The target is an HRDC domain-containing protein from Synergistota.

Target sequence: MTASRESKGPTAKRIRRSPELLIKELDTKMKKLEERIYKKNKDAVHYIGAAILKRANFDFSSFTHEDLEAVQNMTPRGEAMITEIIKKANQS

Starting minibinder sequence: MTEGEKEIVLLYIYMHDRIVDMYFERIRAAGSRRGRRRIFRALMKVLREAFKRFMEMMREERARQ

In silico complex, binder last:
Amino acid sequence: MTASRESKGPTAKRIRRSPELLIKELDTKMKKLEERIYKKNKDAVHYIGAAILKRANFDFSSFTHEDLEAVQNMTPRGEAMITEIIKKANQS
Amino acid sequence: MTEGEKEIVLLYIYMHDRIVDMYFERIRAAGSRRGRRRIFRALMKVLREAFKRFMEMMREERARQ
């Protein structure tokens, strides 16, 4: 039976031959890919940070929810230090 | 690990996460591949400097012990 190829041809051609639909589909796929790349790269940089802490013998099991809240209380000191670090990095 | 060393680690965690978030928001907003690459290189320089500061503080803290 060969009628299946003939019956699929017109429908497939109509979908494949709509440049406007193809362009929109490609744009959607590209946006999804860009988002996946963004997240993957951000996760990779966070992973490097965690690896550095592991090499410094950091023991996450010793930290509590209060300790994580204490990180939030470092905001003034932390932001001031970040400013100085960025300034120094740009001077190199 | 002493309480002083723990505080330095927590401070580094804060700085690292904040710096990464700041620069990746700039990367998301960039309009070209060249711009994203330039911002990413700047991020790596800042993270390297942050790590140097972390190591300095940790060395000083251990010397007090």

Every structure and every change in binding described here is predicted by computation rather than measured.

What does M22F/M44V/A50M do for the binder? Its A50 rests against target I85, while its M22 only grazes target I82 and I86, and its M44 target V45. The variant ranks about level with the start, which remains the current lead. M50 still meets target I85, and neither F22 nor V44 finds a steady partner, so the exchanges probably bury little new surface.

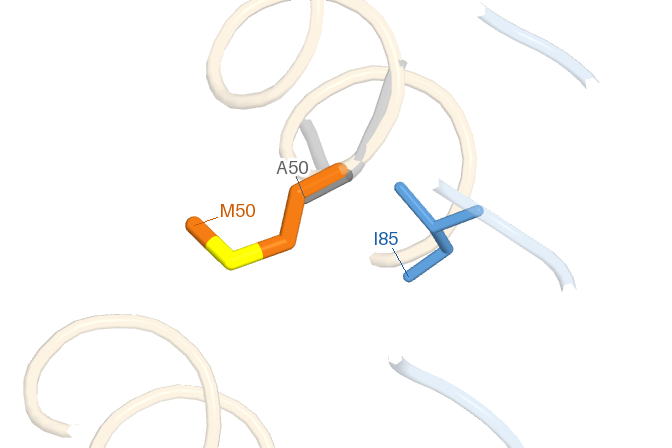
A50M beside target I85, with the old side chain in gray, the new one in orange and the target in blue. Dashes in these pictures mark polar contacts in a single prediction; the description keeps to bonds found in a majority of the models.

How does the bulkier pair F40W/A50L fare? Binder F40 just brushes target V45, and A50 sits on target I85. Predicted binding is essentially unchanged, and the edits are dropped. W40 settles against target V45 and L50 keeps the alanine's partner, but the added bulk apparently brings no net benefit.

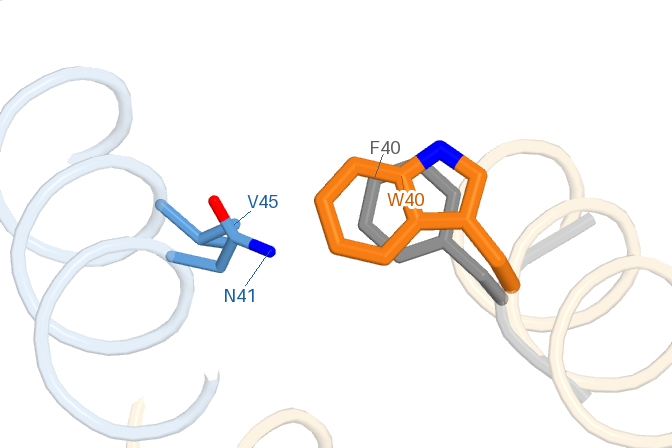
F40W with target N41 and V45.

What happens with K6L/D17Q/M44F? Binder K6 lies against target F63 and forms a salt bridge with D67, binder D17 hydrogen-bonds to target H46, and binder M44 skims target V45. The modelled interaction holds steady, so the current lead stays. L6 touches both of the lysine's partners, Q17 remains against target H46, and F44 reaches target I48. Either the lost salt bridge and hydrogen bond are worth little, or new packing offsets them.

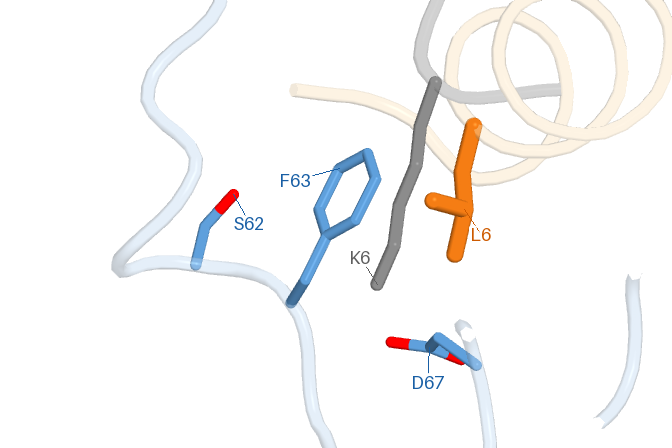
K6L with target S62, F63 and D67.

Does M22L matter on its own? The binder's methionine makes only glancing contact with target I82 and I86. The ranking hardly moves, and the edit is not kept. Leucine, like phenylalanine before it, makes no lasting contact, suggesting that this position lies at the margin of the interface.

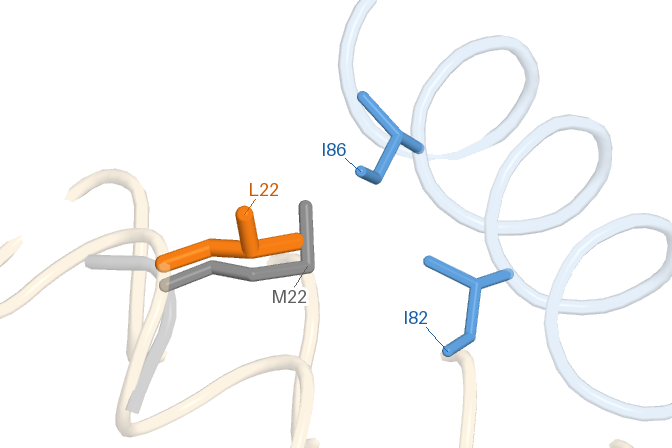
M22L with target I82 and I86.

What about V46K/L47G, in the binder's second helix? V46 leans on target I86, and L47 lightly meets target V45. The pair is predicted to impair binding severely and is discarded. No reliable bound arrangement emerges, so there are no new contacts to read. A charge beside an isoleucine could be costly, and glycine could loosen the helix, but this round cannot separate the two.

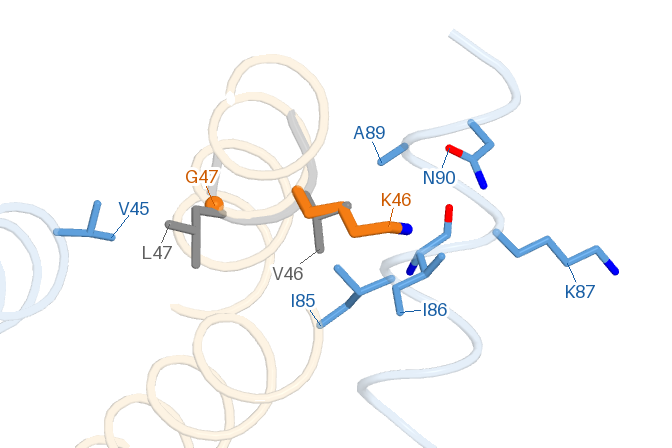
V46K/L47G laid onto the earlier design's pose, near target V45, I85, I86 and A89.

Where does L10A/A50L land? Binder L10 nestles among target F63, V71 and M74, while binder A50 contacts target I85. The variant performs much like the current lead in silico and does not replace it. A10 retains only target V71, and L50 again meets target I85. Since A50L also appeared in an earlier neutral round, the leucine at position 10 probably contributes less than its contacts suggest.

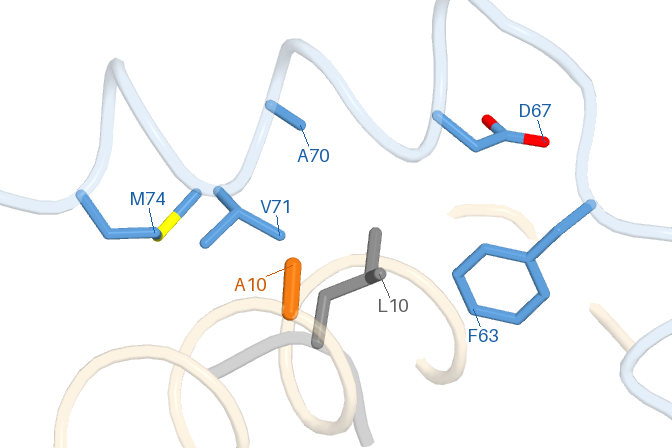
L10A with target F63, D67, A70, V71 and M74.

What comes of I13S, which puts a small polar group where the binder's isoleucine presses on target L53? Predicted binding stays about the same, and isoleucine is retained. Serine scarcely reaches target L53, while elsewhere binder D21 gains a hydrogen bond to target H46. The original contact seems dispensable, or at least easily compensated.

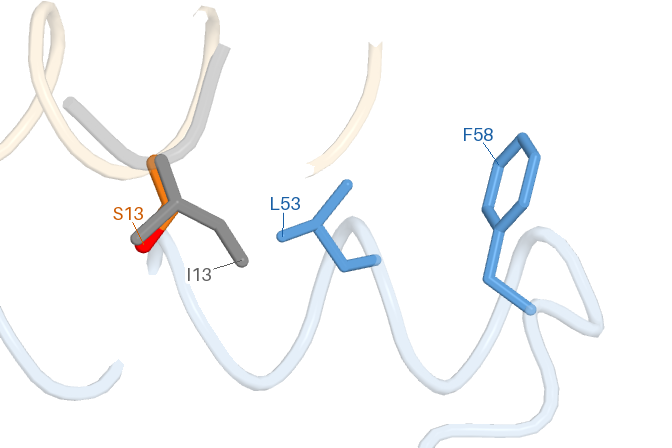
I13S with target L53 and F58.

How does the design respond to L10R/Y23V? Binder L10 has target F63, V71 and M74 around it, and binder Y23 only skirts target I86. The variant ranks far lower and is set aside, with no trustworthy placement on the target. Alanine was tolerated at position 10, so forcing a charge among nonpolar residues is a likelier problem than losing leucine. Y23V could also contribute, perhaps by disturbing the binder's own fold.

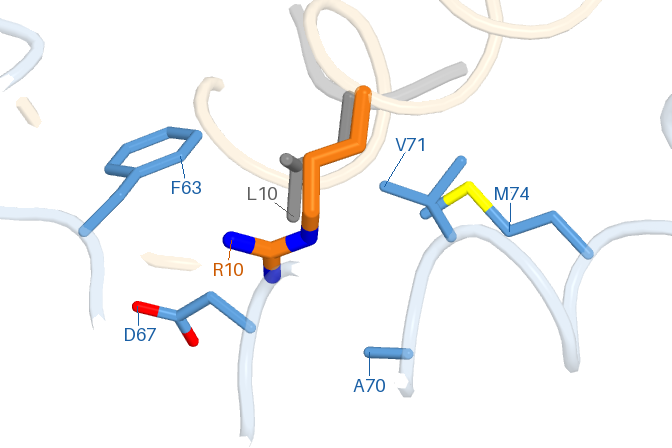
L10R laid onto the earlier design's pose, with target F63, D67, V71 and M74.

And E7F/I19Q/L47K? Binder E7 touches target M74 and forms a salt bridge with R77, binder I19 rests on target I82, and binder L47 grazes target V45. The modelled interaction gets much weaker, and none of the edits survives. The complex is too uncertain to show contacts. Losing the salt bridge could matter, as could putting polar groups at nonpolar positions, but no single edit can be blamed.

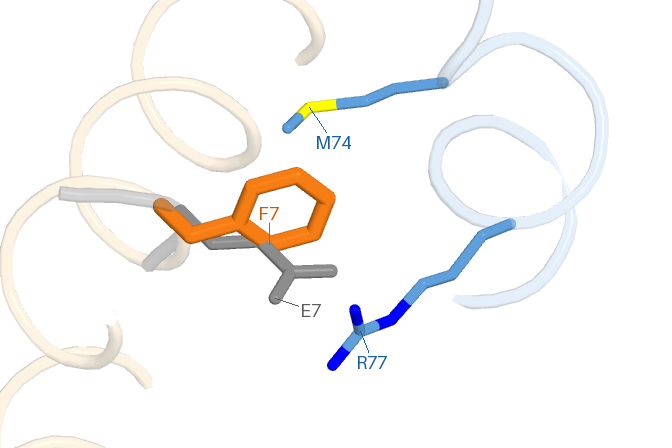
E7F laid onto the earlier design's pose, with target M74 and R77.

What does L10Y do in place of the binder leucine that meets target F63, V71 and M74? It is predicted to improve binding and becomes the current lead. Y10 lies against target D67, A70, V71 and M74 and hydrogen-bonds to D67, which gives up its salt bridge with binder K6. Tyrosine plausibly suits this mixed patch by offering a ring to the nonpolar side chains and an uncharged hydroxyl to the aspartate. Leucine, alanine and arginine all lack that combination.

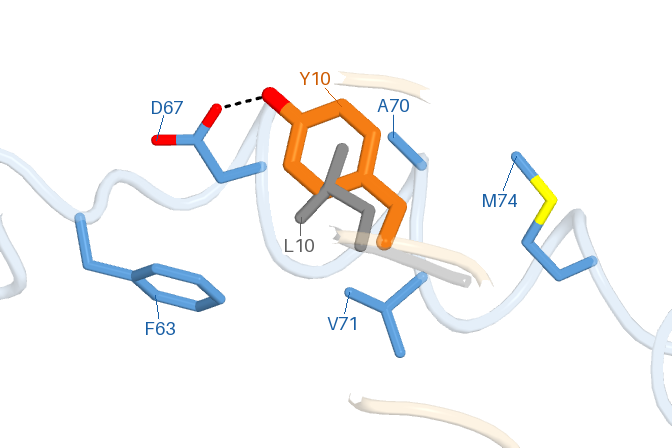
L10Y with target F63, D67, A70, V71 and M74.

With Y10 in place, what follows from H16Y/V20T/K45R? Binder H16 touches target V45 and hydrogen-bonds to its backbone, binder V20 contacts target K42 and H46, and binder K45 hydrogen-bonds to the target backbone at A89 and S92. The variant ranks higher, and all three edits are carried forward. Y16 spans target V45 and G49, hydrogen-bonding to the backbone of both. T20 shifts onto target V45, and R45 merely brushes target A89 and N90. Tyrosine is a plausible source of the gain, since glycine leaves room for a ring to approach the target helix, but the edits are not tested separately here.

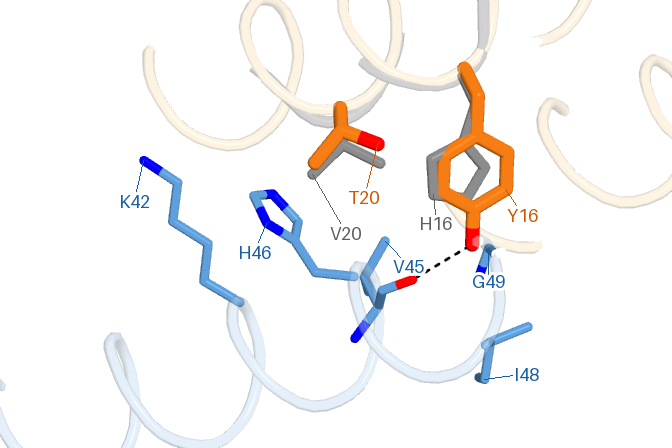
H16Y/V20T with target K42, V45, H46, I48 and G49.

What, then, does Y16M change, replacing the binder ring that lies along target V45 and G49 and bonds to their backbone? It underperforms in silico, so Y16 stays. Methionine keeps only a faint contact with target G49 and makes neither hydrogen bond. This single edit supports the idea that the site favors a ring with a polar group over a flexible nonpolar chain.

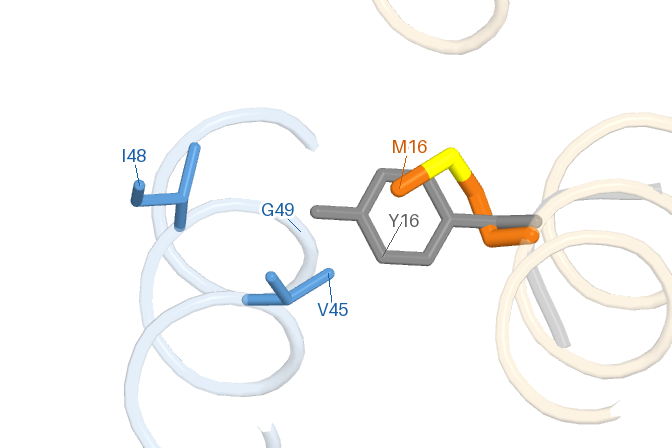
Y16M with target V45, I48 and G49.

What is the effect of Y12F, which removes the hydroxyl from a binder ring resting on target I52 and L53? The modelled interaction gets stronger, and F12 joins the current lead. It has the same partners, so the contacts do not explain the gain. One possibility is that a hydroxyl is costly to shield from water beside these nonpolar residues.

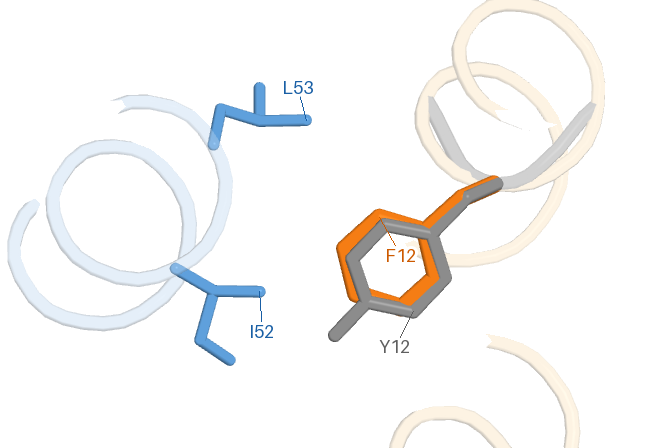
Y12F with target I52 and L53.

How about I27T, where the binder's isoleucine lies against target Y38? The variant ranks lower, and I27 is kept. Threonine hardly reaches the target's ring. Being smaller and more polar, it probably covers that aromatic surface less well.

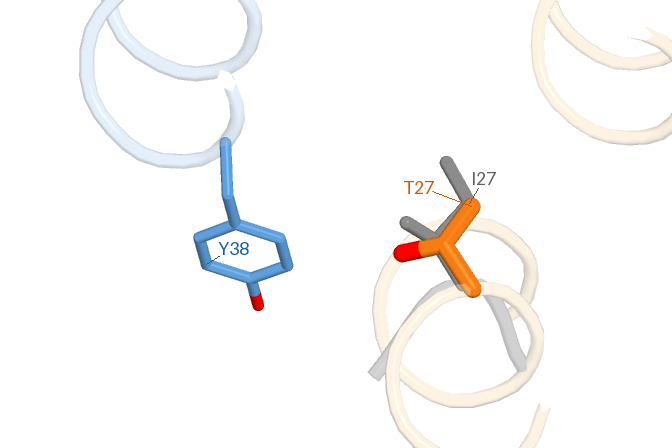
I27T with target Y38.

What does E49W/R62N bring? Binder E49 sits against target I85 and K88, and binder R62 just reaches target A56. Predicted binding shows no clear change, so the current lead stands. W49 contacts target K88 and A89 and hydrogen-bonds to S92, while N62 has no steady partner. The tryptophan's new contacts may simply balance the one lost with target I85.

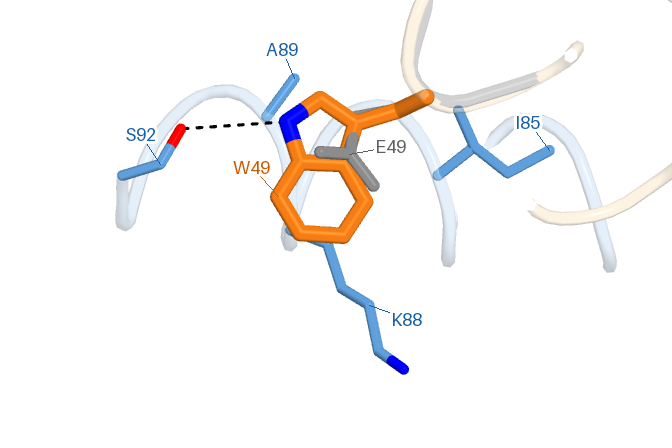
E49W with target I85, K88, A89 and S92.

Where does L47V/F51Y leave the design? Binder L47 skims target V45, and binder F51 rests on target I52. The pair outperforms the current lead in silico, and both edits are adopted. Y51 keeps target I52 and adds packing and a hydrogen bond with target R55, while V47 only grazes target I48. Elsewhere, binder L43 meets target V45 and binder F24 gains a backbone hydrogen bond with target Y38. The new hydroxyl is an appealing explanation, though valine may also help the helices settle.

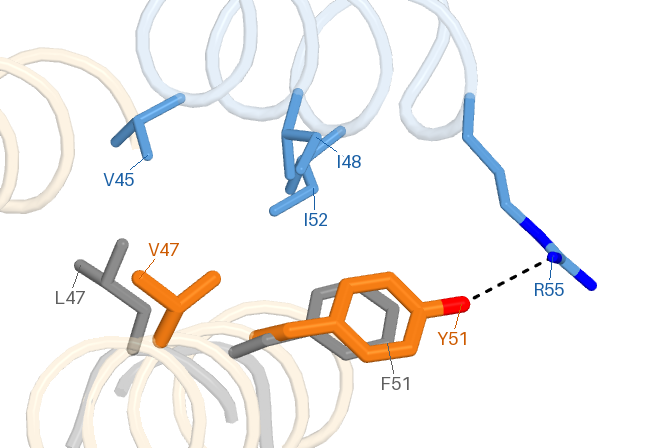
L47V/F51Y with target V45, I48, I52 and R55.

The best design overall carries L10Y/Y12F/H16Y/V20T/K45R/L47V/F51Y. It ranks far higher than the start, and its interface is predicted with confidence.

Final sequence: MTEGEKEIVYLFIYMYDRITDMYFERIRAAGSRRGRRRIFRALMRVVREAYKRFMEMMREERARQ

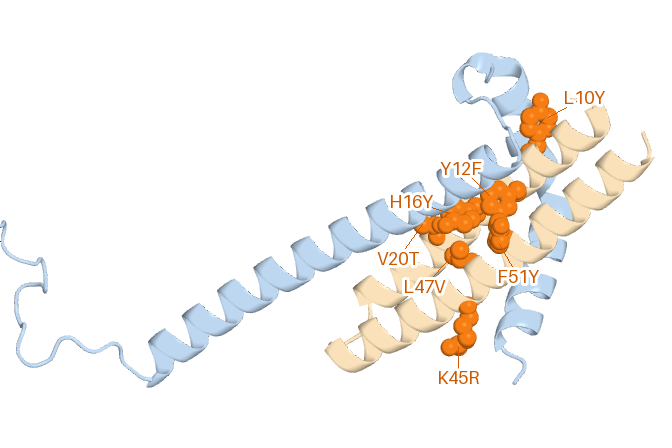
The whole final complex, with the target in pale blue, the binder in pale orange and the side chains that differ from the start as orange spheres.

So what does this target want from a binder? The predictions favor aromatic side chains matched to their surroundings. Single edits support tyrosine at binder position 10, beside target D67 and V71, tyrosine at 16, along the target backbone at V45 and G49, and phenylalanine at 12, against target I52 and L53. They also favor isoleucine over threonine at 27, against target Y38. Tyrosine at 51, reaching target R55, looks useful too, though it was tested only in a pair.

Around these, the modelled interface rests on binder L11, Y14, M15 and I19 along the target helix from M74 to I85, and on binder F24 near target Y38 and V45. Binder E7, R18 and R28 form salt bridges with target R77, E79 and E35, respectively. None of these binder residues was edited alone, so their individual worth is unknown.

Extra bulk at binder positions 22, 40, 44, 49 and 50 shows no predicted benefit in the variants tried. The predictions most strongly disfavor combinations that put charged or polar residues, or glycine, at the nonpolar binder positions 10, 19, 46 and 47. They favor keeping those sites largely hydrophobic, and placing a hydroxyl where the target offers it a partner.